Antibody variants against the toxin HicA

The target is the toxin HicA from Streptomyces, or possibly one domain of it: MMANREVKDILKKLDRDPRFTHRRTGKGHHQVRLVETSKVVAYLPSTPSDSRTLKNCLADLKRHGFKP

The starting binder is an antibody Fv with a heavy chain, VH, and a light chain, VL: VH: QVQLVQSGAEVKKPGASVKVSCKASGYNSDKSLMNWMRQAPGQGLEWMGWISYFSYRTTYADKFQGRVTFTLDTSISTAYMELSRLRSDDTAVYYCARLDFYNGGSRMYWGQGTLVTVSS VL: DVVMTQSPLSLPVTLGQPASISCRSSQSLQDDDGLNILHWYLQKPGQSPQLLIYLASNRASGVPDRFSGSGSGTDFTLKISRVEAEDVGVYYCMQDATSRYTFGQGTKLEIK

A model of the two together, with the target as the first chain:
């Protein structure tokens, strides 16, 4: 599905960015944290219910310097 | 396989400094924190702080602030911990422990430990 | 900093019997998603610490299923269903819910 591909692409970029780490939650979301502070900065859904949810997650990441 | 090899045991007098090295082999990443721990004889583990491979920022435990310095020389895959103005109660085994972050997880790799003895 | 308190500090156990170790934190280690950022390490005599349980309840690779972790928030427990000779050592709980890691005092497990 289109949203699944977008989430996978974001995760690949996060893997290459040394500021961020991520892990799966019990609910199947991807918790994104800053490596140096352990602060949670976003939750990426594995299967977003709508495009607004993903757009909000990207905005949260961009506030911390993520470049999509 | 990541492996951390530390420098050998040292004997120091009070007031001196010690610099312990920690050389990494295997996979390297700038998405890592090099932690330093110590363990006094018969005592538990004590976190001293970490240095970031990405930013070179350091965080020191309050107890060691002002006496400890962490550095990285990434050209030789080596981290250093220097502790100054040594006291007898600084006698301990010092460990490096690198926390690596990867896809969906993290893993900590420990060095073998370095005994530092401080005696007059 | 988060204070981690273990109980007991000394734990003599008969071979084959169960053992239980408690760890309490001065503040909740639970994140917004319900994950408990608490780990258990075993330091066998003469060795570096090795990871036993991560995120309160997950066994690390190669760890026998007689080891289990439970708890949430501020109260955590490590259990060994049947203690074996190779389980001797010092057990530590450790939190990395903050960027300033802290350990419990350690629990020395001995065969009596």
């Amino acid at each position: 599905m289109m949203a699944n591909r977008e989430v996978k692409d974001i995760l690949k970029k996060l893997d290459r960015d040394p500021r961020f780490t991520h892990r799966r939650t019990g609910k199947g979301h991807h918790q994104v944290r800053l490596v140096e502070t352990s602060k949670v900065v976003a939750y990426l859904p594995s299967t977003p219910s709508d495009s607004r949810t993903l757009k909000n997650c990207l905005a949260d990441l961009k506030r911390h310097g993520f470049k999509p | 396989q990541v492996q951390l090899v530390q420098s050998g045991a040292e004997v120091k007098k009070p007031g001196a400094s010690v610099k312990v090295s920690c050389k990494a082999s295997g996979y390297n990443s700038d998405k890592s924190l090099m932690n330093w721990m110590r363990q006094a004889p018969g005592q538990g583990l004590e976190w001293m702080g970490w240095i970031s491979y990405f930013s070179y920022r350091t965080t020191y435990a309050d107890k060691f602030q002002g006496r400890v310095t962490f550095t990285l020389d990434t050209s030789i895959s080596t981290a250093y911990m220097e502790l100054s103005r040594l006291r007898s109660d600084d006698t301990a085994v010092y460990y490096c422990a690198r926390l690596d972050f990867y896809n969906g997880g993290s893993r900590m790799y420990w060095g073998q430990g370095t005994l530092v003895t401080v005696s007059s | 900093d988060v204070v981690m308190t273990q109980s007991p500090l000394s734990l003599p156990v008969t071979l084959g019997q169960p053992a239980s170790i408690s760890c309490r934190s001065s503040q909740s280690l639970q994140d917004d998603d319900g994950l408990n950022i608490l780990h258990w390490y075993l330091q066998k005599p003469g060795q570096s610490p090795q990871l036993l349980i991560y995120l309160a309840s997950n066994r690390a690779s190669g760890v026998p299923d007689r080891f289990s972790g439970s708890g949430s928030g501020t109260d955590f427990t490590l259990k060994i269903s049947r203690v074996e000779a190779e389980d001797v050592g010092v057990y530590y709980c450790m939190q990395d819910a903050t960027s300033r890691y802290t350990f419990g005092q350690g629990t020395k497990l001995e065969i009596k």

Numbering runs sequentially along each chain and follows no antibody scheme. Binder residues carry the label VH or VL, and all others belong to the target.

The site takes in helical L14 and D15, a loop from D17 to R19, strand residues including F20 to R23, T25, Q31 and Y43, and a loop from V35 to S38. VH covers the area around P18, V35 and E36, while VL lies toward R23, Q31 and Y43.

Every structure here is computed, and each effect on binding is judged from a model's assessment of the interface, without measurement. Each trial alters the baseline, meaning the best design so far, and is compared with it.

What happens with VH D30N+L33G, both in CDR-H1?

Prediction: The pair is expected to hurt badly. In the baseline, VH D30 rests against P18 and VH L33 against V35, but the variant cannot be placed reliably on the target. Glycine has no side chain to cover the nonpolar V35, which is a plausible cause, although the two replacements are not separated here.

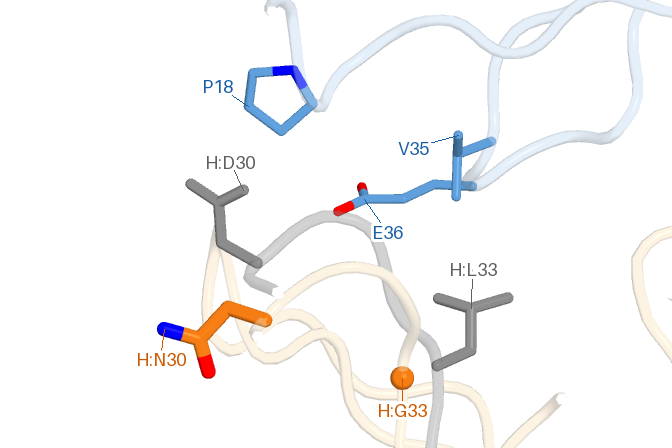
VH D30N+L33G is laid onto the earlier design's pose near P18, V35 and E36, with old side chains gray, new ones orange and target residues blue. Dashes in these pictures mark polar contacts in a single prediction; the text goes by what most predictions agree on, which may be fewer bonds.

How does a ring in place of a lysine fare, in VH K31Y?

Prediction: It is computed to be highly unfavorable. This CDR-H1 lysine hydrogen bonds to the backbone of L14, D15, D17 and F20 and lies against P18 and V35. With tyrosine, no trustworthy binding mode emerges. The lysine's charged tip probably suits the carbonyl oxygens exposed at the end of the target's helix in a way that a rigid, neutral ring cannot.

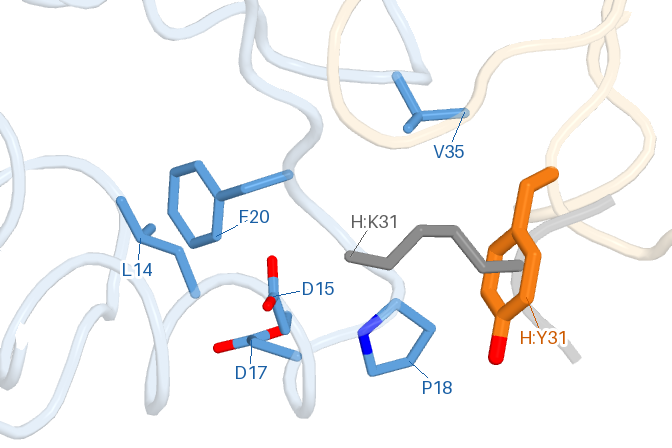
VH K31Y is shown with L14, D15, D17, P18, F20 and V35.

What about an asparagine in each chain, VH S52N + VL D33N?

Prediction: Together they are predicted to be very harmful. VH S52 in CDR-H2 hydrogen bonds to E36, and VL D33 in CDR-L1 sits against T25 and Y43. The variant's position is uncertain, so its contacts cannot be read. Crowding beside E36 or the loss of a negative charge on VL could be responsible.

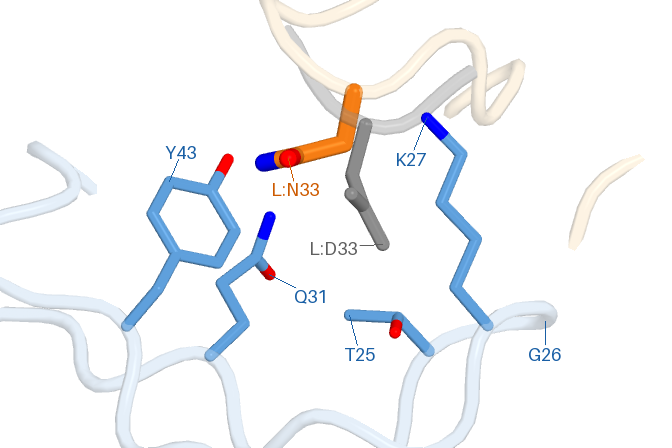
VL D33N is overlaid on the earlier pose beside T25, G26, K27, Q31 and Y43.

What does a smaller ring in CDR-H2, VH W50H, do?

Prediction: It is predicted to be harmless but no gain, so the baseline stays. Tryptophan lies against E36, whereas histidine only grazes it, and the salt bridge from VH R57 to E36 also disappears. The full bulk of tryptophan seems dispensable here.

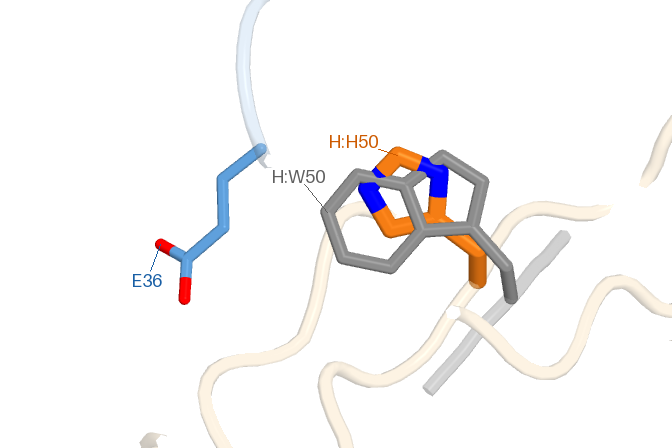
VH W50H appears next to E36.

How does the design respond to VL I37Y in CDR-L1?

Prediction: This replacement is expected to help, and it enters the baseline. Isoleucine hardly reaches R23, while tyrosine leans on R33 and hydrogen bonds to Q31 and R33. Elsewhere, VH K31 gains packing against F20, and VL L55 against R23. The ring probably spans a gap that the shorter, branched side chain leaves open.

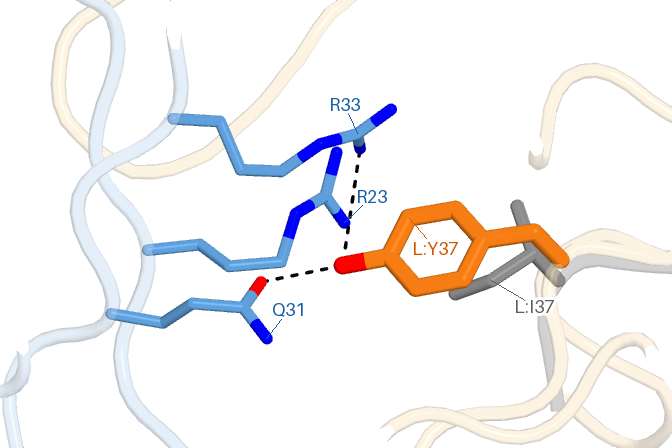
VL I37Y is drawn with R23, Q31 and R33.

What if one ring gains a hydroxyl and another loses one, in VH F54Y + VL Y37F?

Prediction: The exchange is computed to be about neutral and is not carried forward. Either ring at VH 54 lies against P18 and R19. VL F37 keeps its contact with R33 but gives up the hydrogen bonds, while VL D33 gains one to Y43. The recently added contacts with F20 and R23 lapse. The ring at VL 37 may matter more than its hydroxyl, though opposing effects could be cancelling.

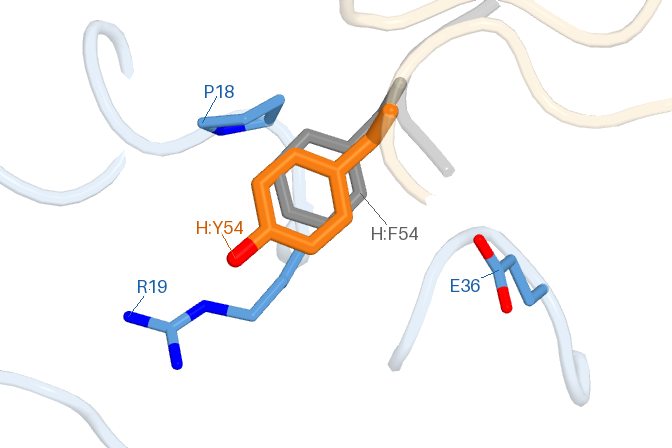
VH F54Y is shown beside P18, R19 and E36.

And what of leucine at that CDR-H2 position, VH F54L?

Prediction: Leucine is expected to hurt severely. Phenylalanine covers P18 and R19, and with leucine the model finds no dependable placement. Aromatic faces pair well with proline and arginine, and tyrosine keeps those contacts, so the site seems to need a flat ring as well as nonpolar bulk.

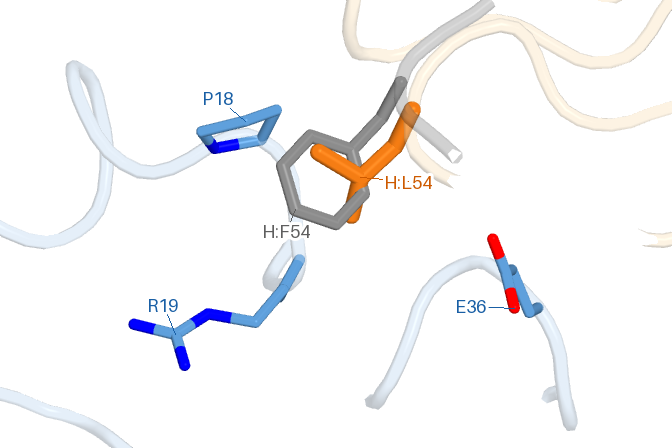
VH F54L is shown with P18, R19 and E36.

Where does VH R57F + VL D96N lead?

Prediction: The combination is computed to be strongly unfavorable. In the current baseline, VH R57 only brushes E36, and VL D96 in CDR-L3 only brushes R33 and S38. The variant has no well-defined docking, and such light contacts do not explain so large a loss. Each replacement removes a charge near an opposite one, so longer-range attraction may be involved.

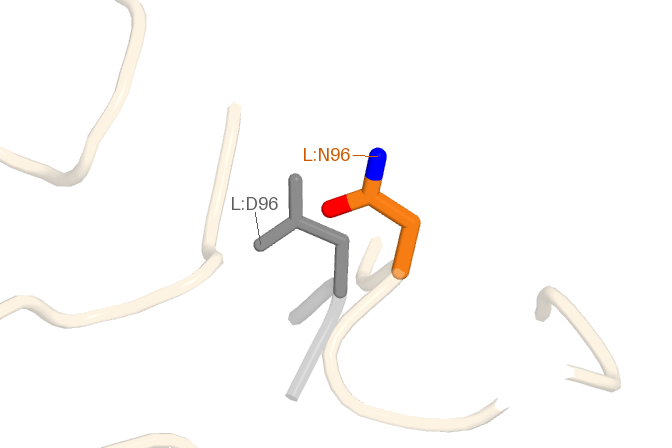
VL D96N is shown with no target residue near enough to draw.

Moving to CDR-H3, what is the effect of VH F101N?

Prediction: It is predicted to be very harmful. VH F101 nestles against T21 and V35, while the asparagine variant cannot be docked with any certainty. A small polar amide is presumably a poor cover for the methyl groups of threonine and valine.

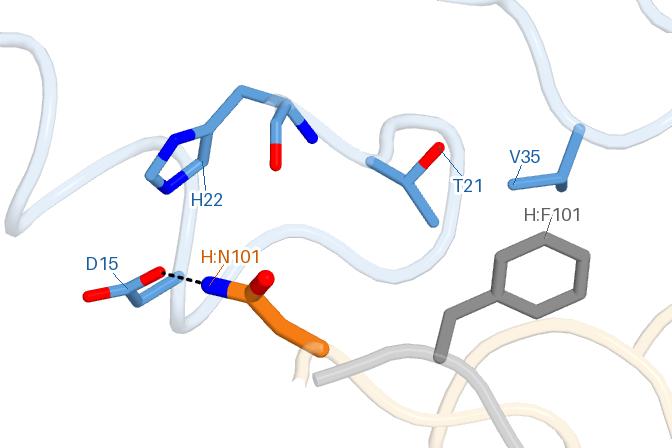
VH F101N appears with D15, T21, H22 and V35.

How does VH G105N + VL D96H compare with the baseline?

Prediction: This pair is computed to be unfavorable. VH G105 in CDR-H3 skims T21, H22 and R23, but asparagine skims only R23, and VL H96 keeps no lasting contact. Packing against D15, F20 and T25 is lost elsewhere. A new salt bridge from VL D31 to R33 and a hydrogen bond from VL D32 to Y43 apparently fail to compensate. Neither replacement can be blamed alone.

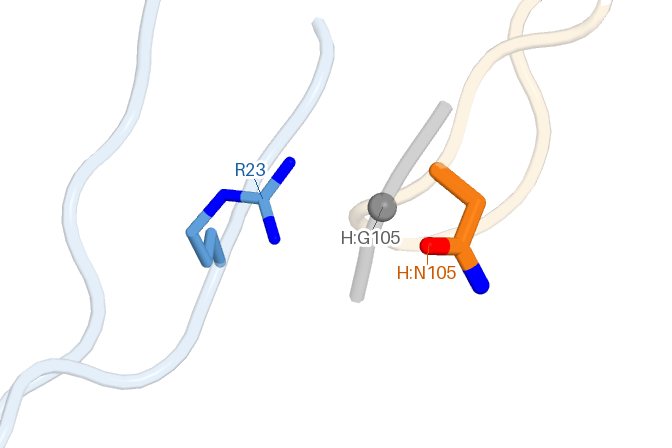
VH G105N is drawn beside R23.

What follows from a larger side chain in CDR-H1, VH L33Y?

Prediction: It is expected to hurt a great deal. Leucine meets V35 in a simple nonpolar contact, and tyrosine leaves the complex unresolved. The space may be too tight for the ring or ill suited to its hydroxyl. Alongside the earlier variant with glycine here, this suggests a preference for a medium-sized aliphatic residue.

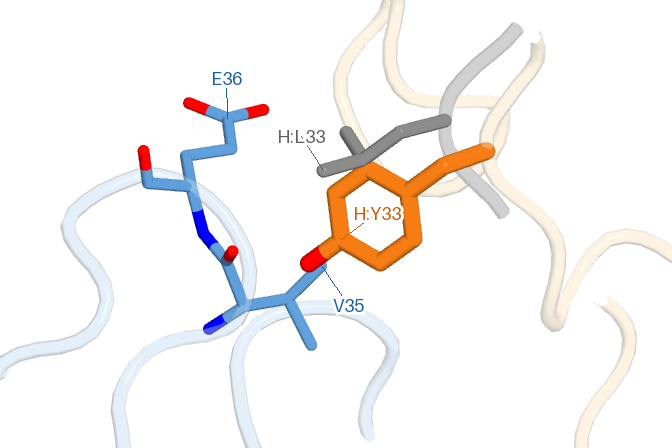
VH L33Y is superimposed on the earlier pose near V35 and E36.

What happens when CDR-H3 takes the replacement VH F101L?

Prediction: The change is computed to be highly unfavorable. Phenylalanine's contact with T21 and V35 gives way to a complex too uncertain to interpret. Leucine is nonpolar, so polarity alone cannot account for both this result and the one with asparagine. The reach and flat shape of the ring are the likelier requirement.

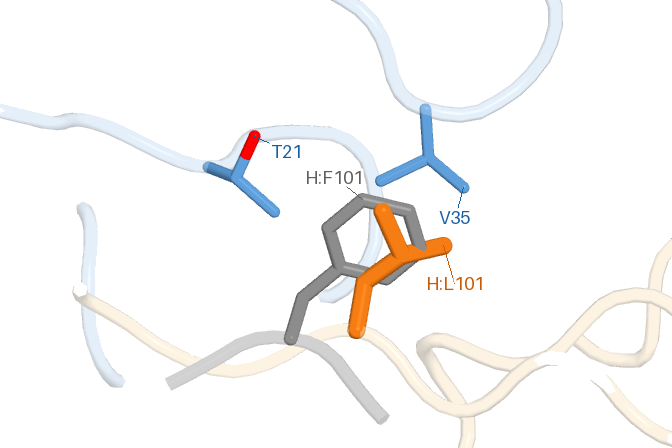
VH F101L is shown against T21 and V35.

What if one side chain shrinks and another grows, in VH W50A + VL S99Q?

Prediction: The pair is predicted to be severely harmful. VH W50 lies along E36 and VL S99 in CDR-L3 along T37, but the variant settles into no reliable orientation. Alanine may leave a hollow beside this target loop, or glutamine may crowd it. The trial cannot tell these apart.

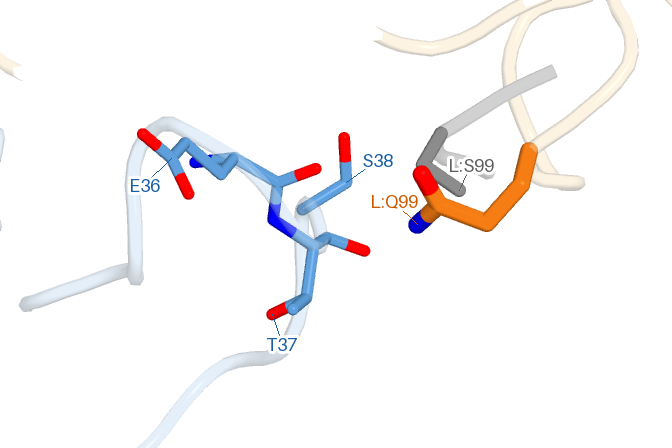
VL S99Q is laid over the earlier pose with E36, T37 and S38.

What comes of VL D32N+Y37W, both in CDR-L1?

Prediction: The combination is predicted to be harmful. VL D32 grazes K27 and Y43, and asparagine grazes only Y43. Tryptophan still leans on R33 but lacks tyrosine's hydrogen bonds, and VH K31 loses its packing against F20. The roughly neutral variant with VL F37 shares those losses, so tryptophan's bulk or the missing negative charge is a likelier cause.

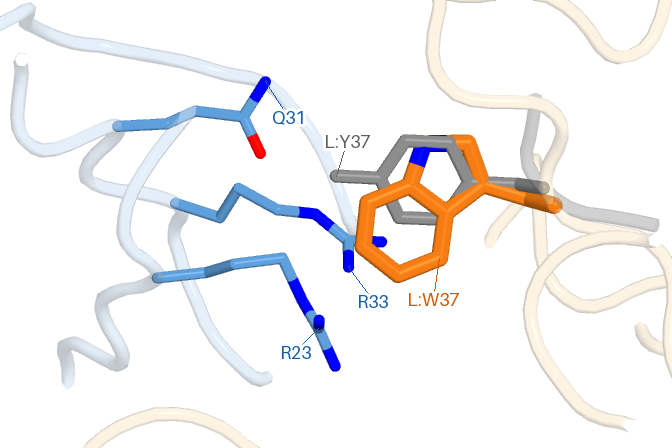
VL Y37W is drawn with R23, Q31 and R33.

How does VH W50N fare?

Prediction: It is expected to hurt greatly. Unlike tryptophan against E36, asparagine holds no consistent contact with the target. VH L33 and VH R57 close in on E36 and VL D32 on Y43, while VH K31 loses its packing against F20. Since histidine is tolerated with little direct contact, a ring at VH 50 may serve mainly to support the antibody's own binding surface.

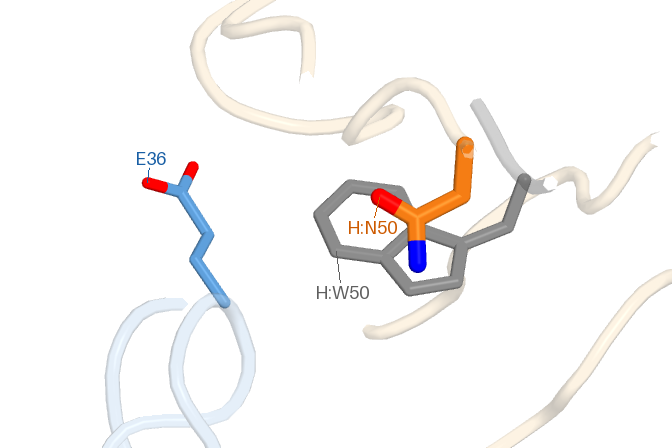
VH W50N is shown next to E36.

What if two leucines become polar, in VL L35D+L55T?

Prediction: The pair is computed to be favorable, and both replacements join the baseline. Each leucine rests against R23. VL D35 in CDR-L1 keeps that contact and adds a salt bridge to R23 and a hydrogen bond to the backbone of G26, while VL T55 in CDR-L2 has no persistent contact. Pairing the arginine's charge is a plausible source of the gain, though neither replacement is tested alone.

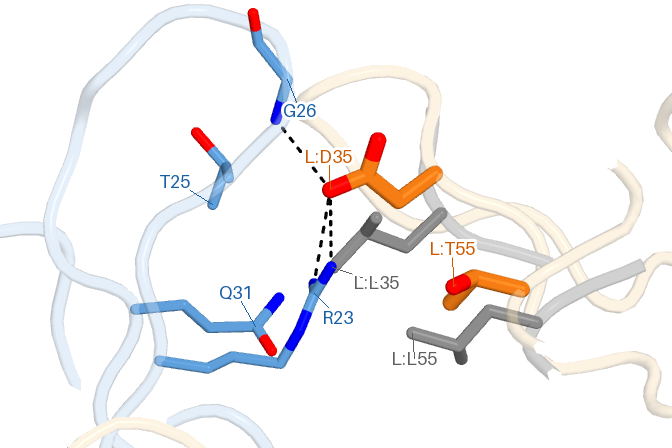
VL L35D+L55T appears with R23, T25, G26 and Q31.

What is the effect of VH S55R + VL A97H?

Prediction: Together they are expected to hurt. VH S55 hydrogen bonds to E36, but arginine, despite its complementary charge, does not stay on the target. VL A97 brushes R33 and S38, and histidine only S38. VH R57 gains packing against E36, while VH N103 loses its packing against D15 and VL D35 its bond to G26. A short hydroxyl may fit beside E36 better than a long side chain, but either replacement could be responsible.

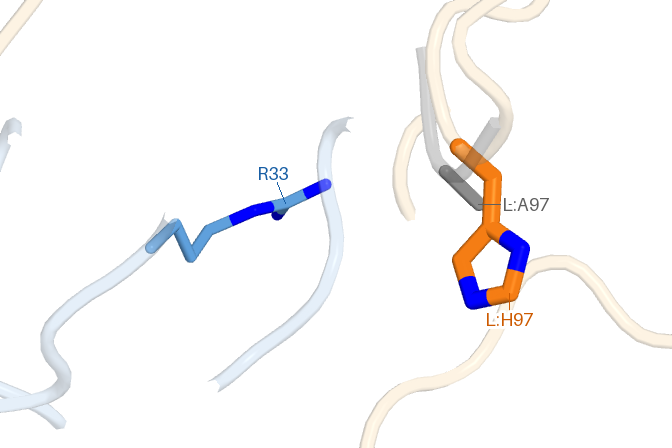
VL A97H is drawn beside R33.

How does the design respond to VH D30L + VL D35Y?

Prediction: This pair is predicted to be helpful, and both replacements are carried forward. Leucine, like aspartate, rests against P18 and may better suit its nonpolar ring. VL Y35 lies along R23 without the salt bridge or the bond to G26, and VL D33 now pairs with R23 instead. VL D33 gives up a hydrogen bond to T25 and contact with K27, and VH N103 its packing against D15. R23 may benefit from having both an aromatic cover and an acidic partner, but the credit cannot be divided between the replacements.

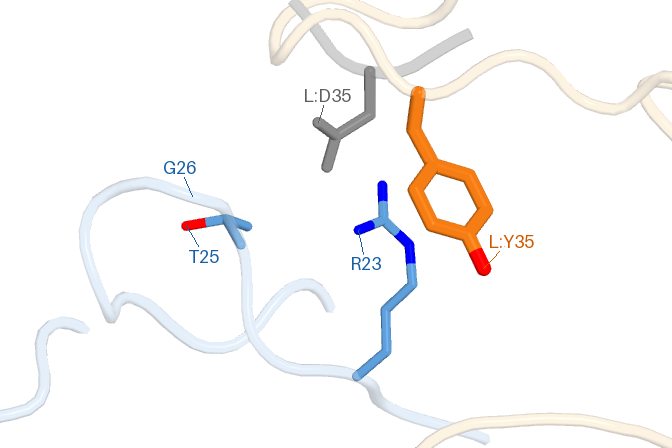
VL D35Y is shown with R23, T25 and G26.

This variant is the best overall, differing from the start by VH D30L and VL L35Y+I37Y+L55T. It is predicted to be far better than the start, with moderate confidence in the modelled interface. Its sequence is: VH: QVQLVQSGAEVKKPGASVKVSCKASGYNSLKSLMNWMRQAPGQGLEWMGWISYFSYRTTYADKFQGRVTFTLDTSISTAYMELSRLRSDDTAVYYCARLDFYNGGSRMYWGQGTLVTVSS VL: DVVMTQSPLSLPVTLGQPASISCRSSQSLQDDDGYNYLHWYLQKPGQSPQLLIYTASNRASGVPDRFSGSGSGTDFTLKISRVEAEDVGVYYCMQDATSRYTFGQGTKLEIK

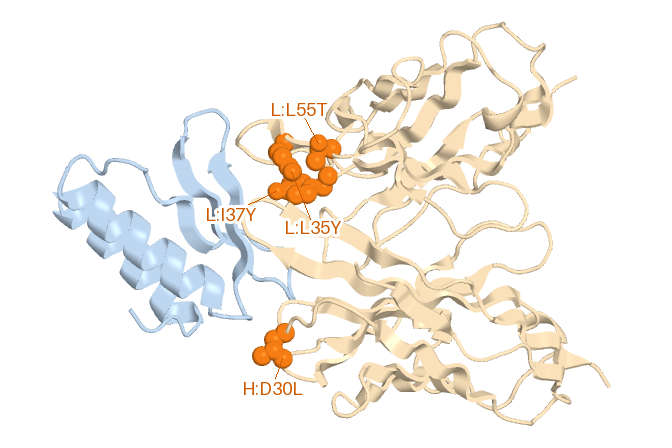
The whole final complex is shown with the target pale blue, the binder pale orange and side chains that differ from the start as orange spheres.

What, then, does HicA want from a binder? On VH, the predictions favor lysine at 31 to meet the backbone around L14 and F20, leucine at 33 against V35, and aromatic rings at 54 over P18 and R19 and at 101 over T21 and V35. Around E36, they favor a ring at VH 50 and, on the evidence of paired replacements, serines at VH 52 and 55 and arginine at VH 57. On VL, they favor tyrosine, or perhaps phenylalanine, at 37 against R33, and tyrosine or aspartate at 35, with an acidic partner for R23.

The predictions argue against leucine in place of the rings at VH 54 and 101, asparagine at VH 50 or 101, and tyrosine at VH 31 or 33. They also suggest keeping the aspartates at VL 32, 33 and 96, since every variant that removes one is computed to be unfavorable, though always alongside a second replacement.